Interviewer: We start from an 89-residue minibinder against a PDZ domain-containing protein from unclassified Actinomycetes, possibly just one domain of it.

The target sequence is MGISVDTQFTGTGALISSESTGITPGGPADKAGLRKGDIIISLDGTEIENSDELIVVIRSKNIGDKVKVKFKRNNITREVDVVLAASKK

The starting binder is SDAESAAINKFYDVVGALLEARGLDSSPSNIVSLLDRNARALARLLRELERRSGIDVERLVERFASQFSISAANARAAFAKVFEELKKQ

Predicted starting complex, target first:
Amino acid sequence: MGISVDTQFTGTGALISSESTGITPGGPADKAGLRKGDIIISLDGTEIENSDELIVVIRSKNIGDKVKVKFKRNNITREVDVVLAASKK
Amino acid sequence: SDAESAAINKFYDVVGALLEARGLDSSPSNIVSLLDRNARALARLLRELERRSGIDVERLVERFASQFSISAANARAAFAKVFEELKKQ
């Protein structure tokens, strides 16, 4: 998916890391408009309670799948579609 | 079967991604901890793998036991929460 999550985040959801590797440039998340600091709360209607759950759900998807991602940015809930691609990472 | 083996590999690839995200080695104690912590999400993954690829969940237990030279009883205990969650769905 082209993101790195903050495994130390203790709130609800999966925080995209603010580090430089949080969003892989040109990756699926970048192309869909996800940004560092977004908190992912749902994938395809499956609620995401923490970073580990995000990892499990993303890894269960297939290359080419379009995944509906709900996330919070600036305390506003937003939605994007992310098309998964083969990871170079 | 090749499909079953691929599904077992997929499951353990996901467990490996959880270890990597947290900087943990692949010791049996770390794996057991992640199985317990992520039982609900991993059970959802197993349900999908069973439907799509025909995985025998007992083969996951056998592979864990063989990999780490753990008794069958202890290996099955490591999956207890995952299997409990699997029965709910």
């Amino acid at each position: 998916m082209g993101i790195s999550v903050d495994t130390q985040f203790t709130g609800t959801g999966a925080l995209i890391s603010s580090e430089s590797t949080g969003i892989t440039p040109g990756g699926p998340a970048d192309k869909a408009g996800l940004r560092k600091g977004d908190i992912i709360i749902s994938l395809d209607g499956t609620e995401i309670e923490n970073s580990d759950e995000l990892i499990v759900v993303i890894r269960s998807k297939n290359i080419g799948d379009k995944v509906k991602v709900k996330f919070k940015r600036n305390n506003i809930t937003r939605e994007v579609d992310v098309v998964l691609a083969a990871s170079k990472k | 079967s090749d499909a079953e083996s691929a599904a077992i590999n997929k499951f353990y690839d996901v467990v490996g991604a959880l270890l990597e995200a947290r900087g943990l080695d692949s010791s049996p104690s770390n794996i057991v901890s992640l199985l317990d912590r992520n039982a609900r999400a991993l059970a959802r993954l197993l349900r999908e793998l069973e439907r799509r690829s025909g995985i025998d969940v007992e083969r996951l237990v056998e592979r864990f036991a063989s990999q780490f030279s753990i008794s069958a009883a202890n290996a099955r205990a490591a999956f207890a929460k995952v299997f409990e969650e699997l029965k709910k769905q």

How does the binder sit?

Designer: Its first two helices lie against a target helix. Binder V14, L18, A41 and L42 gather around target V56, with L18 also reaching D52 and I55. Binder A17 rests on target R59, and L45 on S60. Around them, binder K10 hydrogen-bonds to the target's R59 backbone, N38 hydrogen-bonds to D52, and R22 and R44 form salt bridges with D52 and E53, respectively. All structures and outcomes here are computed, not measured, so real binding may differ.

Interviewer: Each trial mutates the binder and is compared with the best design so far, the incumbent. What does A17G/L18Q/L42F do?

Designer: It gives a large predicted loss, with no reliable placement on the target. L18Q puts a polar amide against target I55 and V56, A17G removes the methyl resting on R59, and L42F adds bulk beside V56. Any of these could disturb the nonpolar center, so the starting design stays.

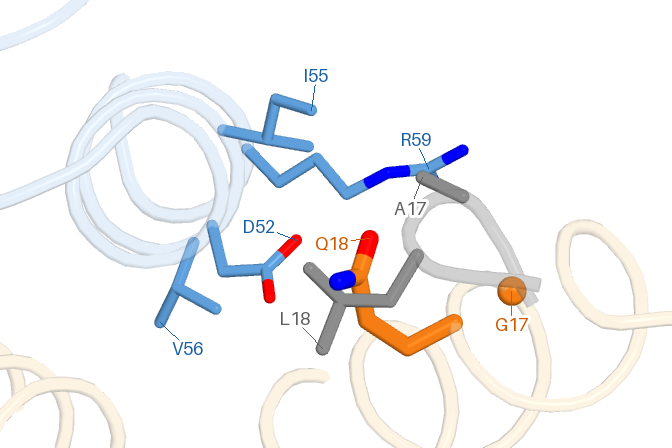
Binder L18Q and A17G near target D52, I55, V56 and R59, with old side chains gray, new ones orange and target residues blue. Each close-up shows one of several predicted models, with close polar atoms joined by dashes; the discussion ignores those that don't recur across predictions.

Interviewer: And K10Q/V14A/L45F?

Designer: That is a predicted gain, and it becomes the incumbent. Binder Q10 keeps the hydrogen bond to the target's R59 backbone. Position 14, now smaller, moves from target V56 to R59, while F45 covers V56 as well as S60. The ring may take over packing that the valine gives up, though no mutation can be credited alone.

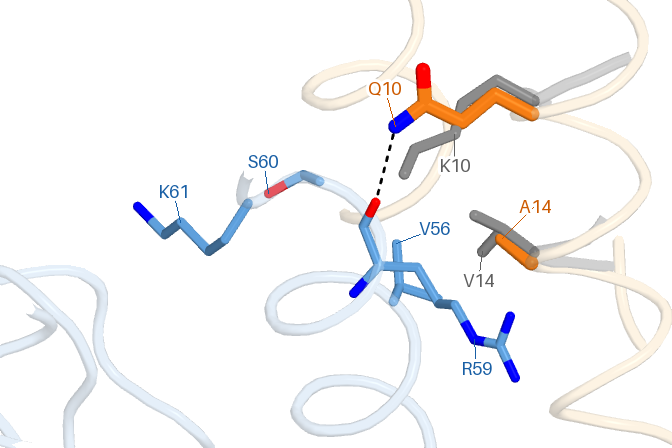
Binder K10Q and V14A beside target V56, R59, S60 and K61.

Interviewer: What about A17D/N38Q/R40Q?

Designer: It is expected to reduce affinity sharply, and no dependable complex emerges. An aspartate near target R59 sounds attractive, but binder A17 makes a packing contact, where a charge may be costly to bury. N38Q lengthens the side chain that hydrogen-bonds to target D52, perhaps spoiling its geometry. Binder R40 has no steady contact to lose here.

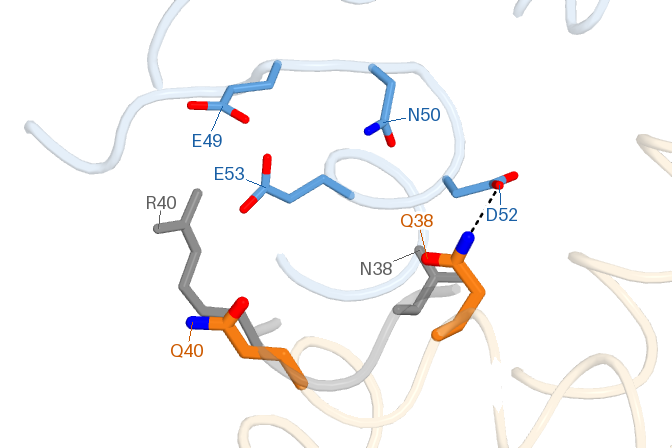
Binder N38Q and R40Q with target E49, N50, D52 and E53.

Interviewer: How does A14Q/A17V/R22K fare?

Designer: The predicted loss is large, and the binder's position becomes uncertain. Both alanines lie against target R59, so larger side chains may crowd it. Lysine keeps the charge of binder R22, but may not reproduce its salt bridge with target D52 or its packing on T7.

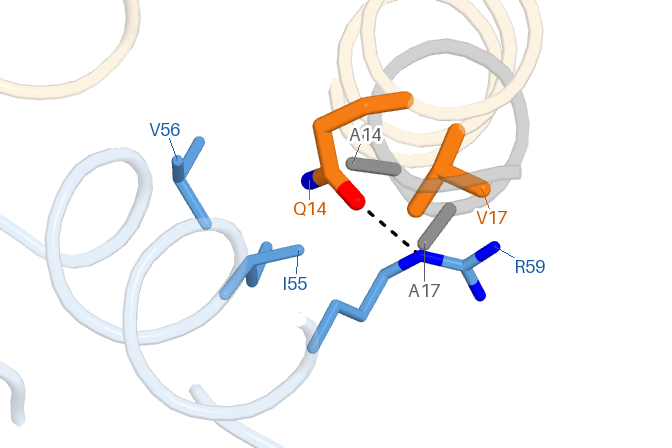
Binder A14Q and A17V facing target I55, V56 and R59.

Interviewer: What happens with A21L/R22H/D25P/S33A?

Designer: These are expected to enhance affinity, and all four are carried forward. Binder A21 only grazes target T7 and I55, whereas leucine packs against T7 and S51, plausibly filling spare room. H22 trades arginine's salt bridge for a hydrogen bond and packing with target D52, and gives up T7. Binder P25, in a loop, and A33, in helix 2, make no steady contact, so any contribution is probably indirect.

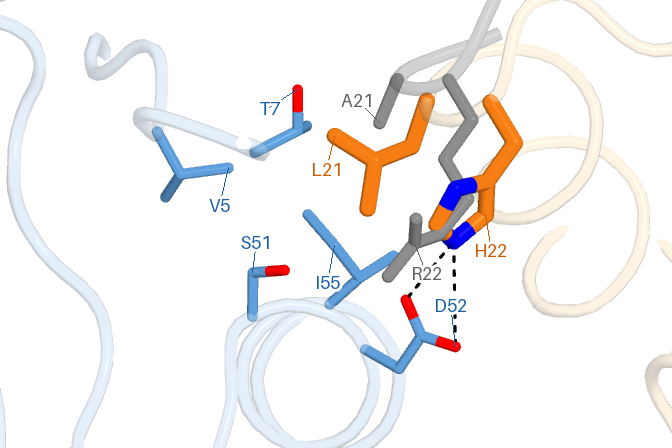
Binder A21L and R22H among target V5, T7, S51, D52 and I55.

Interviewer: Next is D13P/L18Y/L34Q.

Designer: A large predicted loss, without a trustworthy pose. Binder D13 only brushes target R59, but proline there could kink helix 1. Tyrosine brings a bigger, partly polar ring to L18's place against target D52, I55 and V56. Binder L34 scarcely meets D52, so glutamine might matter more to the binder's own packing.

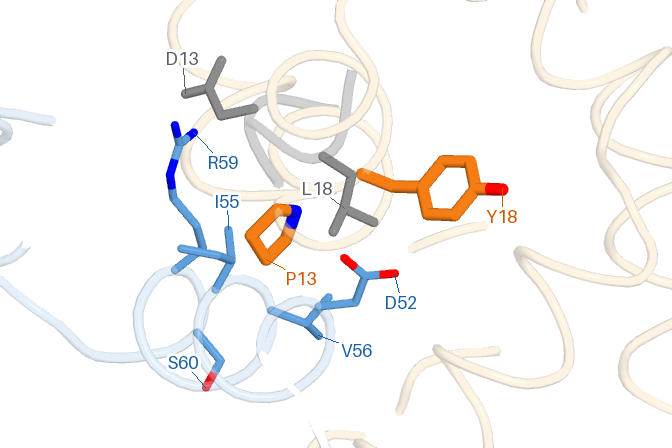
Binder L18Y and D13P alongside target D52, I55, V56, R59 and S60.

Interviewer: What comes of A14V/L21R/N38H/R52T?

Designer: Predicted affinity falls steeply, and the binder cannot be placed with confidence. L21R puts a charge where leucine packs on target T7 and S51, and N38H alters the hydrogen-bonding partner of target D52. Binder R52 now hydrogen-bonds to the target's S60 backbone, probably beyond threonine's reach. Valine at 14 is compatible with the starting pose, though it could fit differently alongside F45.

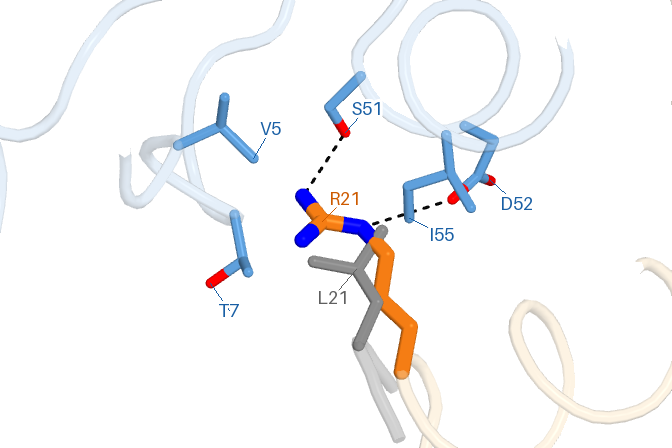
Binder L21R near target V5, T7, S51, D52 and I55.

Interviewer: And L34R/R40S/R44K, all in helix 2?

Designer: They bring a large predicted loss and no settled pose. In the incumbent, binder R40 forms a salt bridge with target E49, and R44 with E53. Serine cannot make the former, and lysine may hold the latter less well. Arginine at 34 could approach target D52, but it also replaces a leucine that may support the fold.

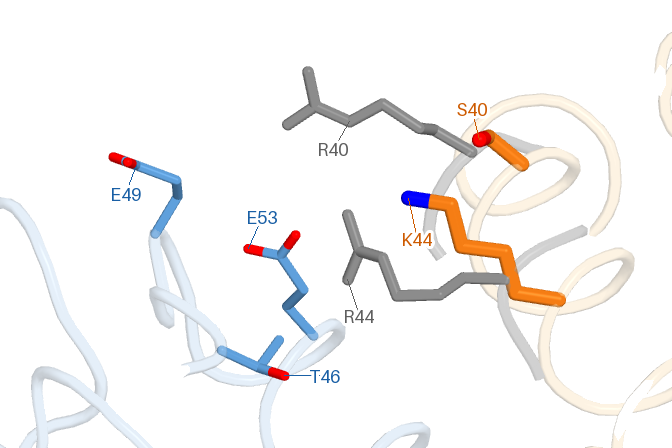
Binder R44K and R40S with target T46, E49 and E53.

Interviewer: What does D13T/A41G/L42I do?

Designer: It too is expected to reduce affinity greatly, although a pose survives. Binder G41 only skims target E53 and V56, where alanine packs on V56, and L21 loses target S51. I42 still meets V56, T13 now packs on R59, and binder Q10 and R40 add polar contacts with the target's S60 backbone and E53, respectively. My inference is that these cannot offset thinner central packing and a helix loosened by glycine.

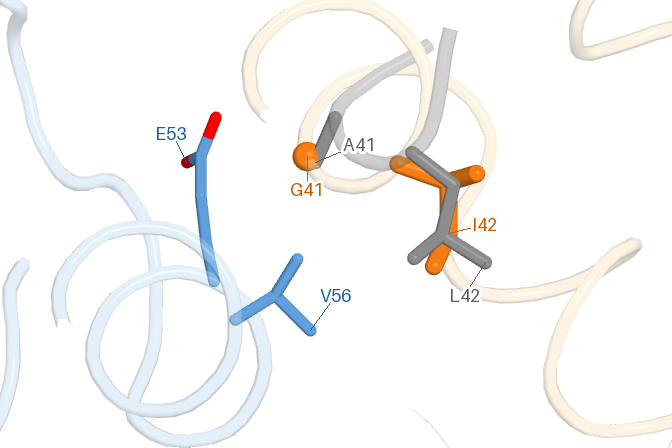
Binder A41G and L42I against target E53 and V56.

Interviewer: How about Q10L/R37K/F45G/R52M?

Designer: The result is a large predicted loss, with no convincing arrangement. F45G removes the ring covering target V56 and S60. Leucine and methionine cannot supply the side-chain hydrogen bonds of binder Q10 and R52 to the target backbone at R59 and S60. R37K also alters a salt bridge with target D52. The causes cannot be separated.

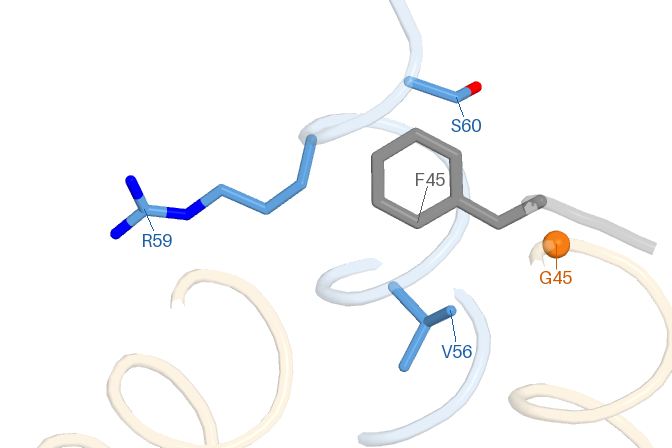
Binder F45G beside target V56, R59 and S60.

Interviewer: And L18F/R44Q/R52P?

Designer: Affinity is expected to drop sharply, and the pose is unresolved. Phenylalanine keeps position 18 nonpolar but may not fit against target D52, I55 and V56. R44Q removes the charge paired with target E53, while R52P gives up the bond to the target's S60 backbone and may distort binder helix 2.

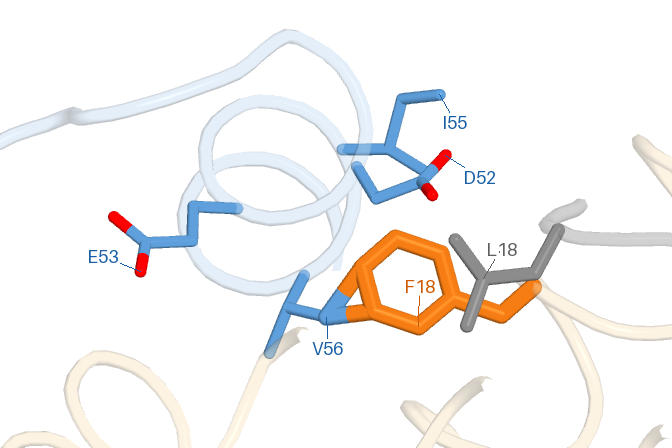
Binder L18F with target D52, E53, I55 and V56.

Interviewer: What about S29E/V57P/K87R?

Designer: This is a predicted gain, and the new incumbent. The mutations lie in binder helices 2, 3 and 4, and none touches the target steadily, before or after. The contacts do not explain the result; an effect on the binder's own fold is one possibility.

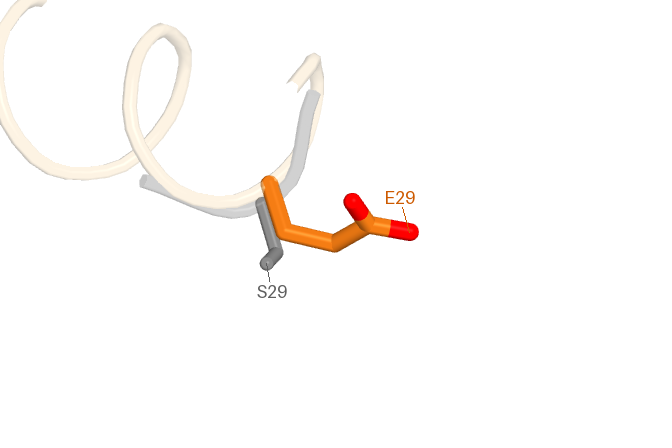
Binder S29E, with no target residue close enough to be drawn.

Interviewer: And D2P/D36T/Q67R?

Designer: That one is expected to reduce affinity, so it is not kept. These positions also lack steady target contacts, yet the interface shifts. Binder L21 gains target V5 and F45 gains R59, while A17 leaves R59 and binder R52 loses its bond to the S60 backbone. Distant mutations may slightly reseat the helices.

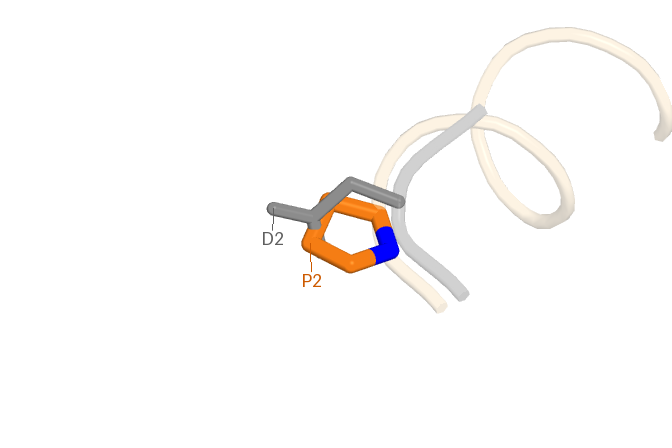
Binder D2P, which has no target residue near enough to show.

Interviewer: What follows from A14I/L21D/L42F/F45Y?

Designer: A large predicted loss, though the binder still docks. Binder D21 only grazes target T7 and I55, replacing leucine's packing with a charge. I14, F42 and Y45 all meet target V56, but binder L18 loses V56, A17 loses R59, and N38 no longer packs on D52. The added bulk may displace these neighbors, and new contacts from binder R40 to target E49 and A41 to E53 apparently do not compensate.

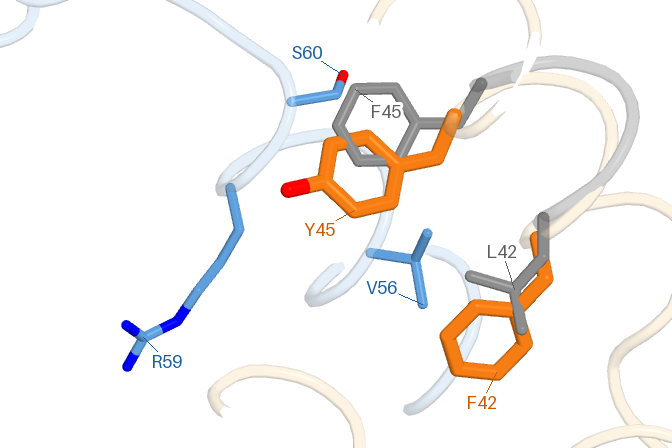
Binder F45Y and L42F next to target V56, R59 and S60.

Interviewer: How does L21Y/F45Y/R52M compare?

Designer: It is a predicted loss, despite broader contact from the tyrosines. Binder Y21 adds target V5 and I55, Y45 adds R59, and R40 forms salt bridges with E47 and E49. But binder M52 has no steady contact, Q10 loses its bond to the target's R59 backbone, and A17 leaves R59. Those backbone hydrogen bonds may be worth more than the extra surface.

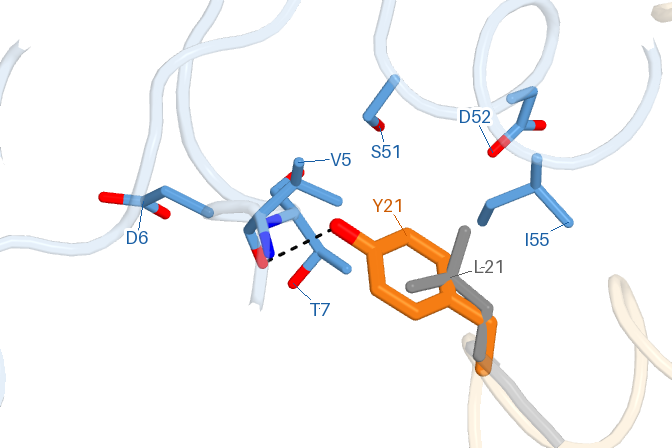
Binder L21Y among target V5, D6, T7, S51, D52 and I55.

Interviewer: What about L18I/R37V/L42S?

Designer: The predicted loss is large, and no reliable pose remains. Isoleucine branches closer to the backbone than leucine, which may compromise the fit to target D52, I55 and V56. Serine at 42 removes nonpolar cover from V56. Binder R37 only brushes target D52 in this incumbent, so valine sacrifices little direct contact.

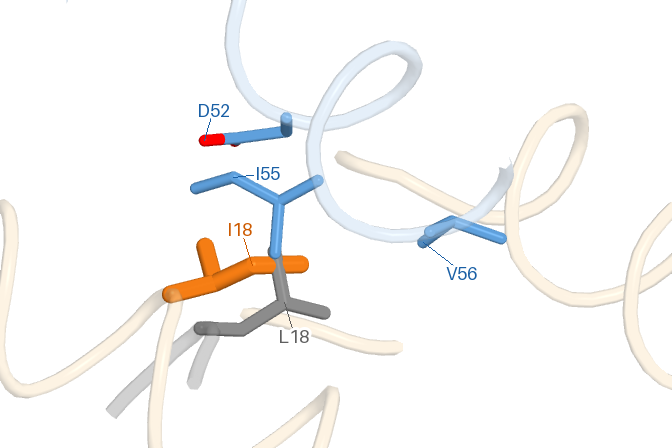
Binder L18I facing target D52, I55 and V56.

Interviewer: And A17L/R37Y/R52E?

Designer: These are expected to reduce affinity markedly, leaving the placement in doubt. Leucine may be too large for alanine's spot against target R59. Tyrosine at 37 removes a positive charge near target D52, and glutamate cannot donate the hydrogen bond that binder R52 gives the S60 backbone. The incumbent stays.

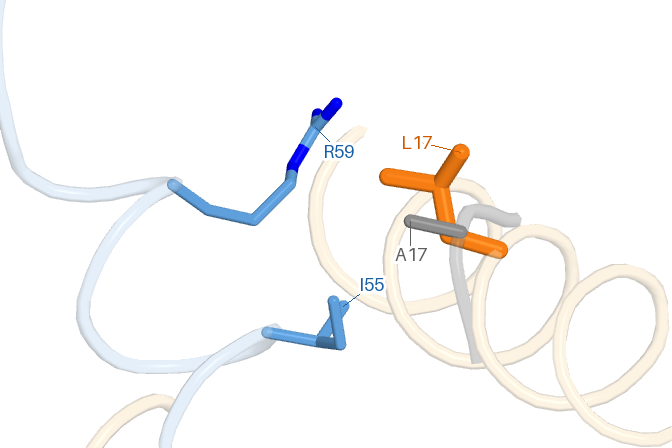
Binder A17L near target I55 and R59.

Interviewer: Which design is best overall?

Designer: The one combining K10Q/V14A/L45F, A21L/R22H/D25P/S33A and S29E/V57P/K87R. It shows a large predicted gain over the start, with a confidently modelled interface.

Its sequence is SDAESAAINQFYDAVGALLELHGLPSSPENIVALLDRNARALARFLRELERRSGIDPERLVERFASQFSISAANARAAFAKVFEELRKQ

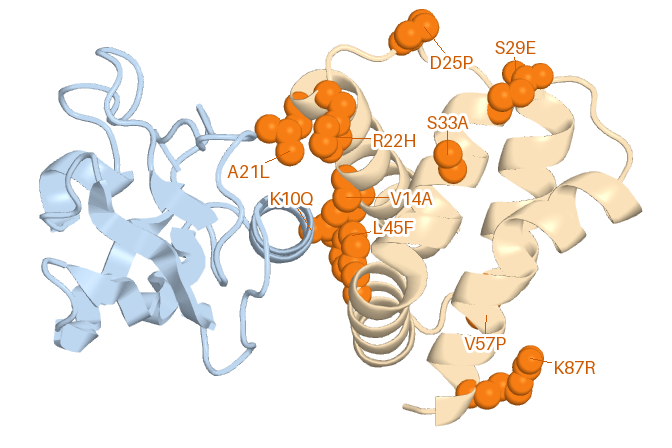
The whole final complex, with the target pale blue, the binder pale orange and side chains that differ from the start as orange spheres.

Interviewer: What does this target want from a binder?

Designer: The predictions favor a closely fitted nonpolar center on target V56, made of binder L18, A41, L42 and F45. They favor small side chains at binder 14 and 17 against target R59, and leucine at 21 against T7 and S51. Around that, they favor hydrogen-bond donors: binder Q10 and R52 to the target backbone at R59 and S60, and H22 and N38 to target D52. Binder R44 supplies a positive charge for target E53.

They disfavor charge at binder 21, glycine or polar residues in the center, and extra bulk around V56. Every trial replacing binder A17, L18, L42 or R52 gives a predicted loss, even when it adds contacts elsewhere. Since mutations always come in groups, these are patterns across designs, and no single residue's contribution is established.